Engineer: The target is an ABM domain-containing protein from Gammaproteobacteria, possibly just one domain of it: MELNTDSGHVTVIIDVSFTESPEVVTAFIRDEQTPFIVNQGGDQLERFEWYLDEDSQSGTLIEAFHSPAAWEILADKVLGSPVNIRFGELFTINNFTVLGALTPKLNEKLQAMNPQIKSYVGGAC

The starting design is a 92-residue minibinder: SPPASARELRRRRMRRNMIRLTREQLKMLRKMRELIREAEEGGDEEDENVLAFLAYLMGGLPANQASFFQFNREDIERMIESAEEELAELEA

Modelled complex:
């Protein structure tokens, strides 16, 4: 593991709730969304991981990119896809966190999501 | 790892799924393009049908009412061309 004093990486953390059964949302995540997003993300996407708490019917999606441009590229590729549309049908976003580097333009656009934004200050990965 | 024949079957299923998903995506992007054209003809850059359809296409993910990252006609054309190229590669 190497110390990293400067990072262009972006991590997006999305907390959600859902009302459909855990079986329905798990099938969507495993069989439809994850395969599509990973295929479209290619080298732009470093991490795409889901965690669910079935008892509370809540979840967390973690997406990581090596740059804000990588995030924008993936967003452009998935706009209008059935997996994006289905995500909106199954989940309610309760919290949206962005960690890392953002351009001023991207920061401005994200404000509509009422995000928690935090800048990188150091670490190792 | 699964045997080579199982891996090939999984790859073929993935390819078929990607073709289906990309075709559906193109349909939605072309609808968005038409809505943008109609709004421009009506002179309303804040057309509520355009904003509502964009919110639908985003699935509630990070988009503002104005656009997904300064979304305009040139952006939608680029996205359509990219999806058409992807589909052509998948079907080749």
């Amino acid at each position: 593991m190497e110390l990293n004093t400067d990072s262009g990486h972006v991590t997006v953390i999305i907390d959600v709730s859902f009302t459909e059964s855990p079986e329905v949302v798990t099938a969507f995540i495993r069989d439809e969304q994850t395969p599509f997003i990973v295929n479209q993300g290619g080298d732009q996407l470093e991490r795409f991981e889901w965690y669910l708490d079935e008892d509370s019917q809540s979840g967390t999606l973690i997406e990581a990119f090596h740059s804000p441009a990588a995030w924008e590229i993936l967003a452009d590729k998935v706009l209008g896809s059935p997996v994006n549309i289905r995500f909106g049908e199954l989940f309610t976003i309760n919290n949206f966190t962005v960690l890392g580097a953002l351009t001023p333009k991207l920061n401005e656009k994200l404000q509509a999501m009422n995000p928690q934004i935090k800048s990188y200050v150091g670490g190792a990965c | 790892s699964p045997p080579a024949s199982a891996r090939e079957l999984r790859r073929r299923r993935m390819r078929r799924n990607m073709i289906r998903l990309t075709r559906e995506q193109l349909k939605m992007l072309r609808k968005m393009r038409e809505l943008i054209r109609e709004a421009e003809e009506g002179g309303d850059e804040e057309d509520e049908n355009v904003l509502a359809f964009l919110a639908y296409l985003m699935g509630g993910l990070p988009a503002n009412q104005a656009s997904f990252f300064q979304f305009n006609r040139e952006d939608i054309e680029r996205m359509i061309e990219s999806a058409e190229e992807e589909l052509a590669e998948l079907e080749a």

How does it sit on the target?

Analyst: The structures here are computed rather than measured, and each mutation's effect is inferred from the predicted interface. The binder's first helix lays M18 and L21 against the target's helical F36, and L21 and E24 against its P82. Binder Q25 hydrogen-bonds to the backbone of target K77 and L79. Binder M28, Y56 and L57 gather around the target's L79–G80 loop and nearby I85. A binder loop reaches toward target K109 and M113, while the third helix meets target D76 and L79.

Engineer: Does M18L bring about stronger binding than the starting design has?

Analyst: Yes, stronger binding is predicted. In the first helix, methionine touches target F36, N39 and Q40, whereas leucine keeps F36 and N39 and trades Q40 for P35. A compact, branched side chain may suit that proline and aromatic surface better. Binder N17 also gains a hydrogen bond to the target's D31 backbone, R20 a salt bridge to target E32, and F68 a contact with target K109. This candidate becomes the current lead.

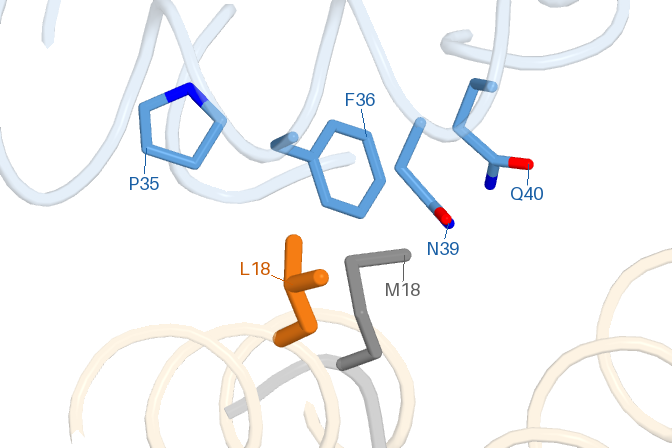
M18L beside target P35, F36, N39 and Q40, with the old side chain gray, the new one orange and target residues blue. In every panel, a dashed line is a polar contact in that particular model; some don't hold up in repeat predictions, and the text doesn't count them.

Engineer: How do you rate M58A together with F71I?

Analyst: Beneficial, most likely, according to the prediction. Binder position 58, in the second helix, only grazes target L79 as methionine, and grazes L79 and N84 as alanine. Loop position 71 rests on target L79 with either side chain. Binder F69 picks up target A75, while N17's hydrogen bond and L61's contact with target M113 disappear. Smaller side chains may ease crowding, but neither mutation can be credited alone. Both join the current lead.

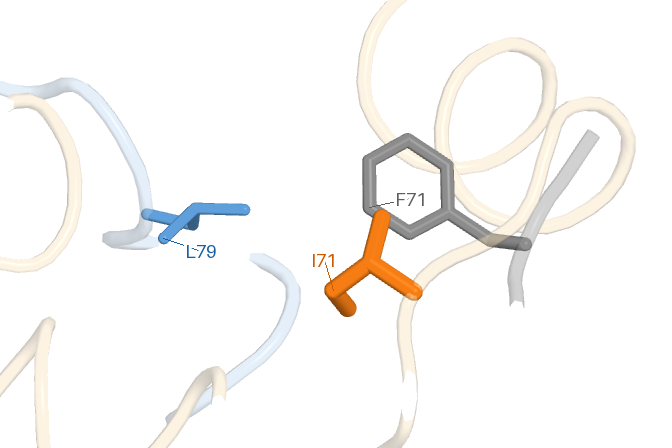
F71I next to target L79.

Engineer: Does Q25L with A58Q impair binding?

Analyst: Yes, predicted binding is severely impaired, and the binder has no reliable placement. Binder Q25 normally lies along target G80 and S81 and hydrogen-bonds to the K77 and L79 backbone, which a leucine side chain cannot do. Glutamine at 58 also restores bulk near target L79 and N84. Losing the polar anchor is a plausible cause, though the pair cannot be separated. Neither is kept.

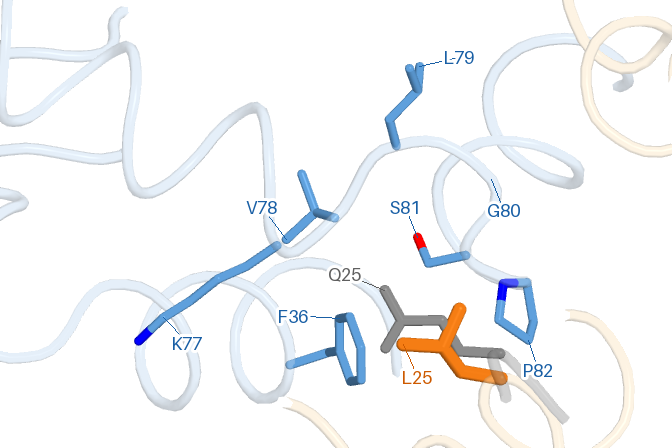
Q25L near target F36 and the stretch from K77 to P82.

Engineer: Which direction does binding move with N49D?

Analyst: Nowhere; the prediction stays flat. This second-helix position has no lasting contact with the target as asparagine or aspartate, so the new charge has no evident partner. Binder F68 and F69 lose touch with target L106 and A75, respectively, at no apparent cost. The current lead keeps N49.

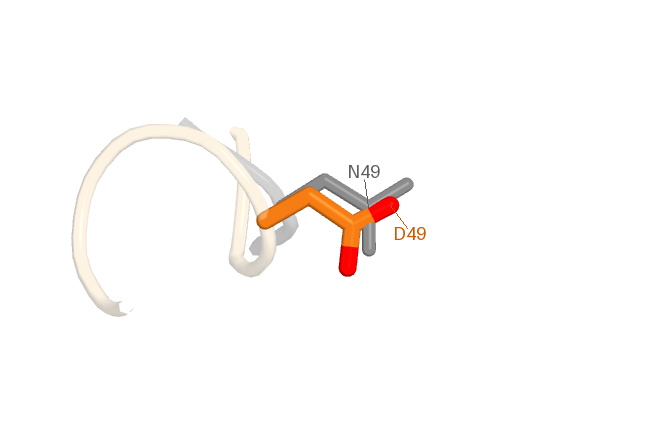
N49D, with no target residue close enough to be drawn.

Engineer: Does L54F give stronger binding than the current lead?

Analyst: No; predicted binding is about equal. Leucine and phenylalanine both reach target L79 from the second helix, so either hydrophobic shape seems acceptable. Binder N64 gains contact with target L79 and hydrogen bonds to N84 and the A75 backbone, but binder F68 and F69 leave target L106, K109 and A75. These changes may offset each other. L54 stays.

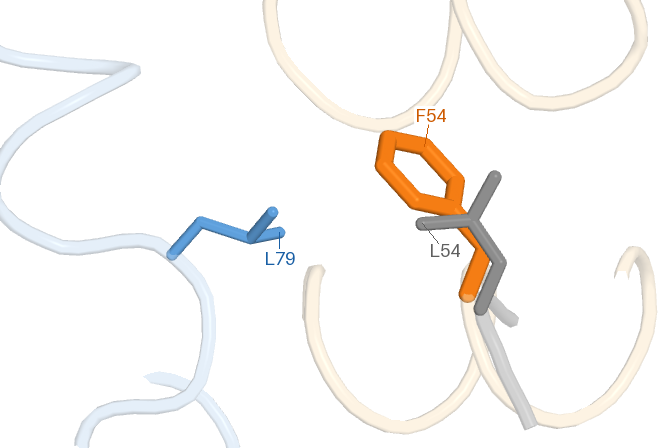
L54F next to target L79.

Engineer: What is your rating of L57F?

Analyst: Harmful, most likely, as modelled. Like leucine, phenylalanine sits against target L79 and G80 from the second helix. However, binder Q25 loses its contact with G80, even as N17 regains its hydrogen bond to target D31. My inference is that leucine fits this loop closely and the larger ring disturbs its neighbours. The mutation is dropped.

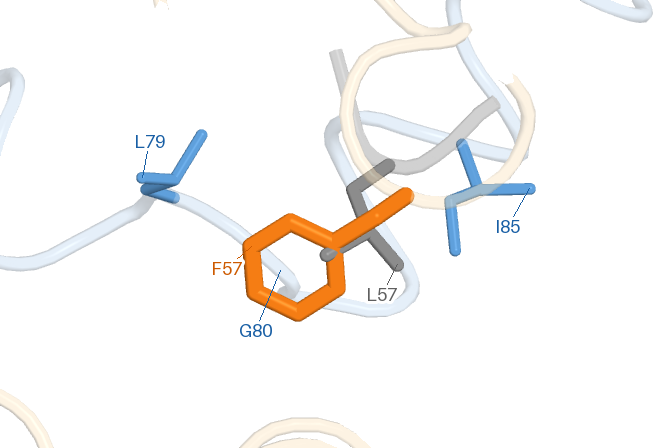
L57F beside target L79, G80 and I85.

Engineer: Does N17L impair binding?

Analyst: No, it improves predicted binding. In the current lead, this first-helix asparagine has no steady partner. Leucine settles onto target P35, probably extending the nonpolar patch that binder L18 already makes, since a proline ring offers a good surface for hydrocarbon. The gain comes despite binder F68 leaving target K109. N17L is carried into the current lead.

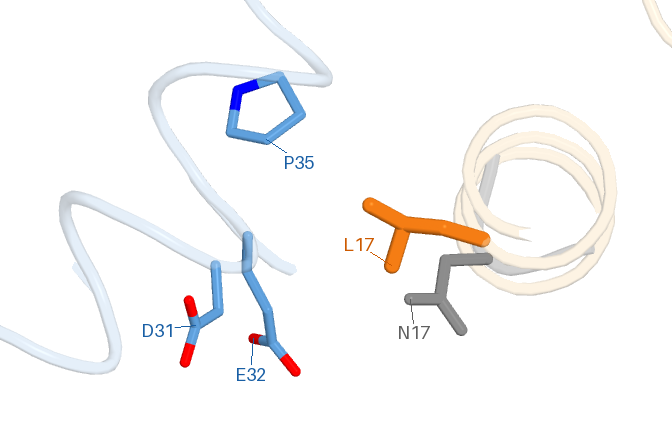
N17L beside target D31, E32 and P35.

Engineer: Which way does binding move with E46Y and L57S?

Analyst: Downward, in the prediction. Binder position 46, in the second helix, stays clear of the target before and after. Serine at 57 preserves a backbone-to-backbone hydrogen bond with target G80 but gives up leucine's packing on L79 and G80. Binder M32 newly meets target L79, apparently without compensating. Together with L57F, this suggests that leucine is the size that fits, although E46Y may contribute. Neither is kept.

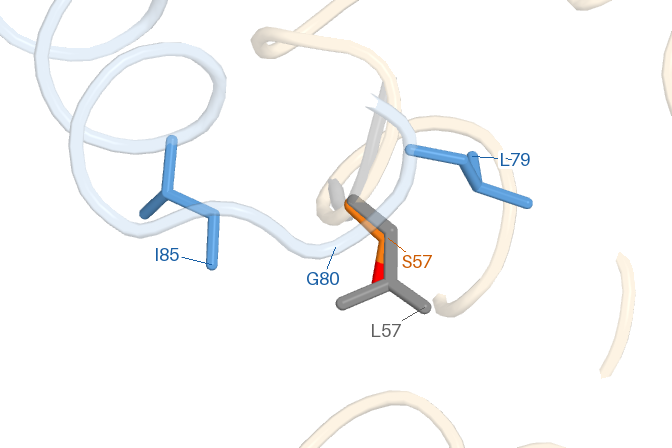
L57S beside target L79, G80 and I85.

Engineer: Does N64H produce stronger binding?

Analyst: No; computed binding matches the current lead. The asparagine in this binder loop has no consistent contact, while histidine lies against target A75 and V78. The contacts don't explain why that brings no benefit, but it shows that touching more of the target need not improve the prediction. N64 stays.

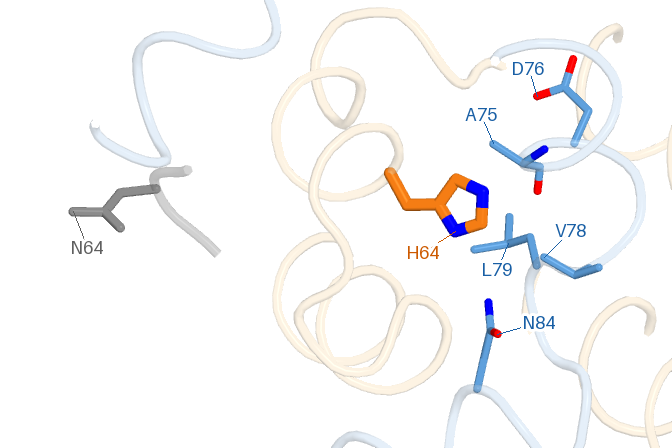
N64H near target A75, D76, V78, L79 and N84, with the old binder laid onto the new pose.

Engineer: How would you rate S67H?

Analyst: Neutral, most likely, going by the prediction. The serine, in the same binder loop, just brushes target K109, and histidine finds no stable partner. So faint a contact probably offers little to lose. The current lead is unchanged.

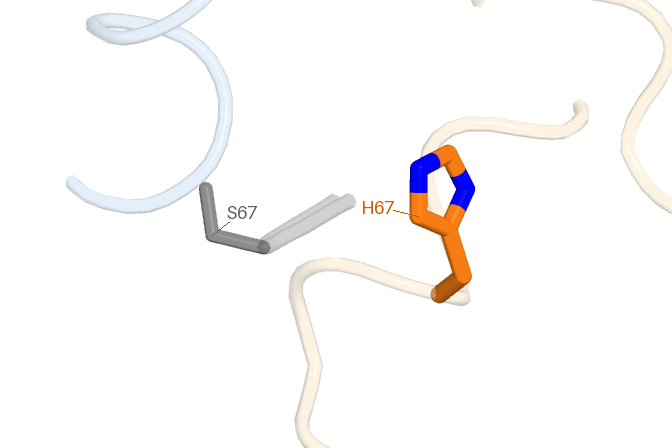
S67H, with the old binder laid onto the new pose and no target residue close enough to be drawn.

Engineer: Do R20W and E24D together impair binding?

Analyst: Yes, predicted binding falls sharply, and no dependable arrangement of the complex emerges. Both lie in the first helix. Tryptophan cannot replace binder R20's salt bridge to target E32. Aspartate keeps the charge of binder E24, but has less reach toward target P82 and generally favors helices less. Either mutation or both could be responsible, and both are discarded.

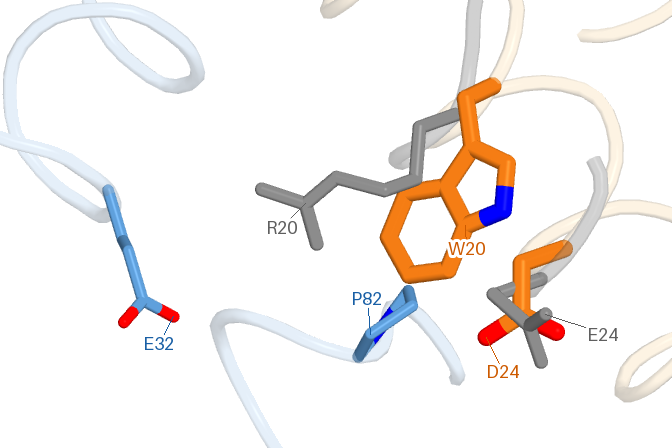
E24D and R20W near target E32 and P82.

Engineer: Where does binding go with E24L and M79L?

Analyst: Steeply downward in the prediction, again leaving the binder's position uncertain. In the current lead, binder E24 rests on target P82, and binder M79, in the third helix, on target D76 and L79. Leucine removes the charge at 24 and replaces a long, flexible chain with a branched one at 79. Both candidates that alter E24 fare badly, which hints that glutamate matters there, but each carries another mutation. Neither change is kept.

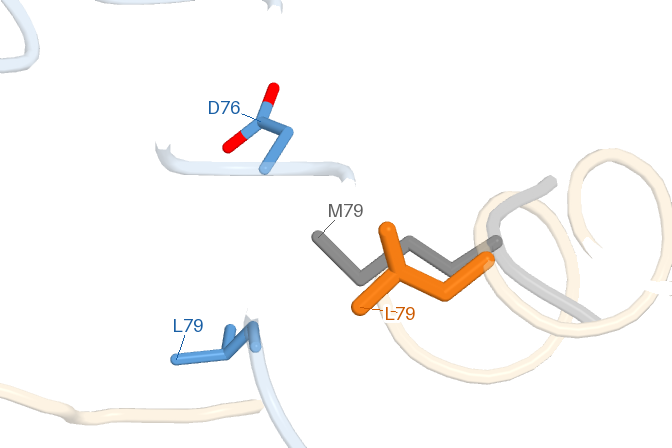
The binder's M79L beside target D76 and L79.

Engineer: Does I71M bring stronger binding than the current lead?

Analyst: No; the two are predicted to bind similarly. The loop isoleucine now only skims target L79, and the longer methionine makes fuller contact. That brings no clear gain, perhaps because other binder residues already cover this leucine. I71 stays.

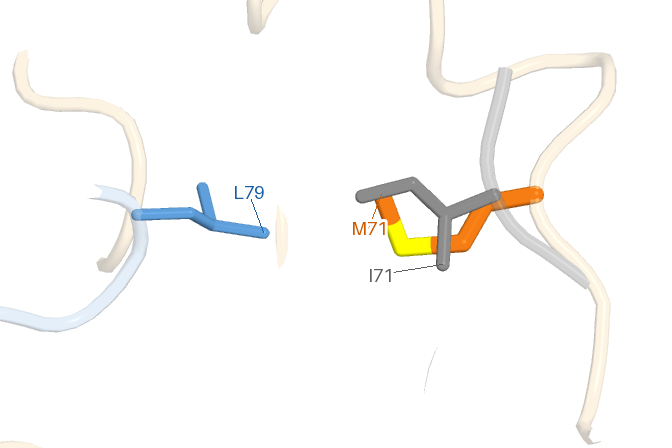
I71M next to target L79.

Engineer: How do you rate Q65L?

Analyst: Most likely neutral for predicted binding. Glutamine and leucine both lean on target M113 from the binder loop. Leucine might seem a more natural partner for methionine, but glutamine's own methylene groups may supply enough contact. Q65 is retained.

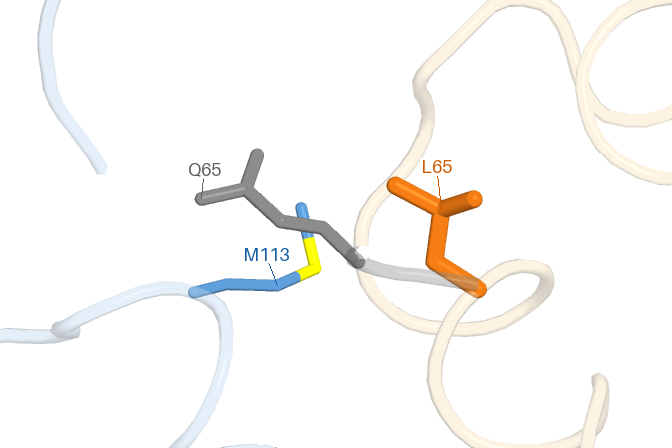
Q65L next to target M113, with the old binder laid onto the new pose.

Engineer: Does F69Y impair binding?

Analyst: No; modelled binding is left intact. By now this loop phenylalanine has no persistent contact with the target, and tyrosine makes none either, so its added hydroxyl has no evident job at the interface. F69 stays.

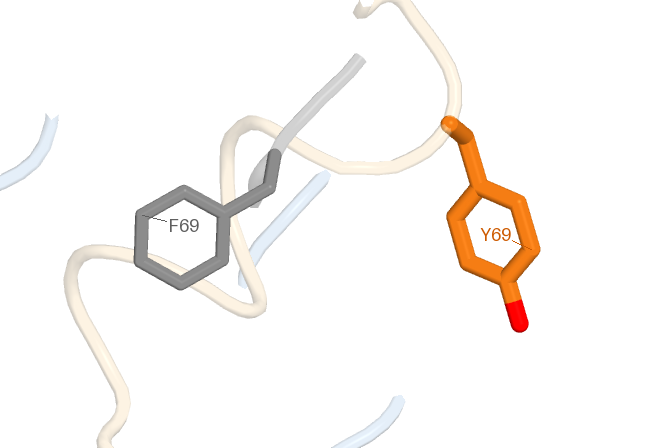
F69Y, with the old binder laid onto the new pose and no target residue close enough to be drawn.

Engineer: Which direction does binding move with L54K and Q65L?

Analyst: Far downward, as computed. Position 65 still touches target M113, and Q65L alone is neutral, which points to L54K. Binder L54 lightly touches target L79, while lysine loses that contact and binder L57 also comes off L79. Since phenylalanine is tolerated at 54, the position probably needs a hydrophobic side chain, perhaps to support the second helix against the target loop. Neither mutation is kept.

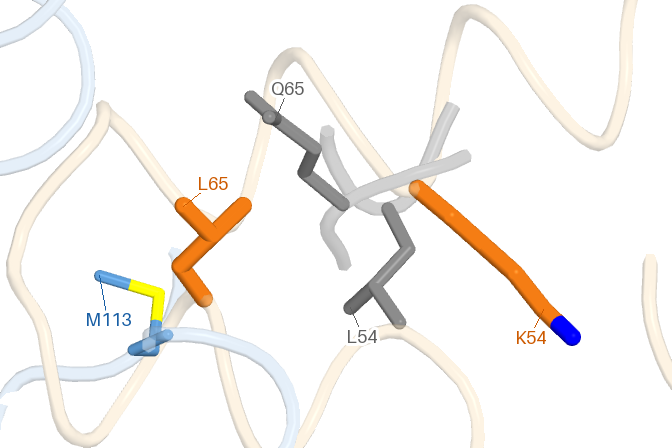
Q65L and L54K with target M113, the old binder laid onto the new pose.

Engineer: Which design comes out best overall?

Analyst: The one carrying N17L, M18L, M58A and F71I. Its predicted interface is confident, and its predicted binding is far better than the starting design's. Its sequence is: SPPASARELRRRRMRRLLIRLTREQLKMLRKMRELIREAEEGGDEEDENVLAFLAYLAGGLPANQASFFQINREDIERMIESAEEELAELEA

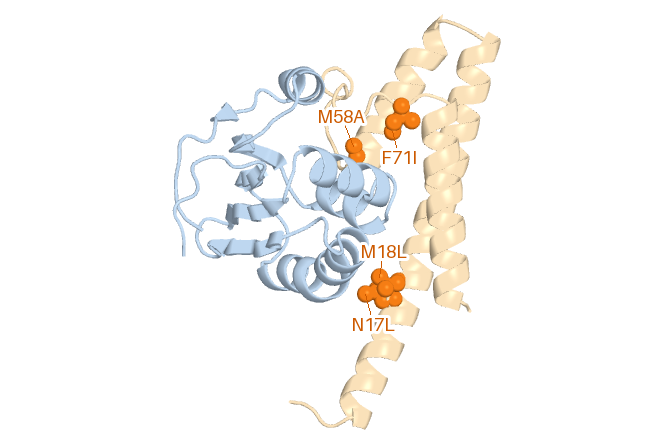
The whole final complex, target pale blue and binder pale orange, with side chains that differ from the start as orange spheres.

Engineer: What does this target want from a binder?

Analyst: The predictions favor nonpolar cover for target P35 and F36, supplied by binder M14, L17, L18 and L21. At the target's L79–G80 loop they favor leucine at binder 57, backed by a hydrophobic residue at 54, with binder M28 and Y56 covering target I85. The best design also retains binder Q25 bonded to the target backbone, R20 paired with target E32, E24 on target P82, and M79 on target D76 and L79, though the evidence for each comes from paired mutations. Binder E86 adds a hydrogen bond to target N39.

The predictions argue against lysine at binder 54, against a bulkier and probably a smaller residue at 57, and, more tentatively, against replacing R20, E24, Q25 or M79. The single substitutions at binder 49, 64, 65, 67, 69 and 71 are tolerated, but offer no predicted gain.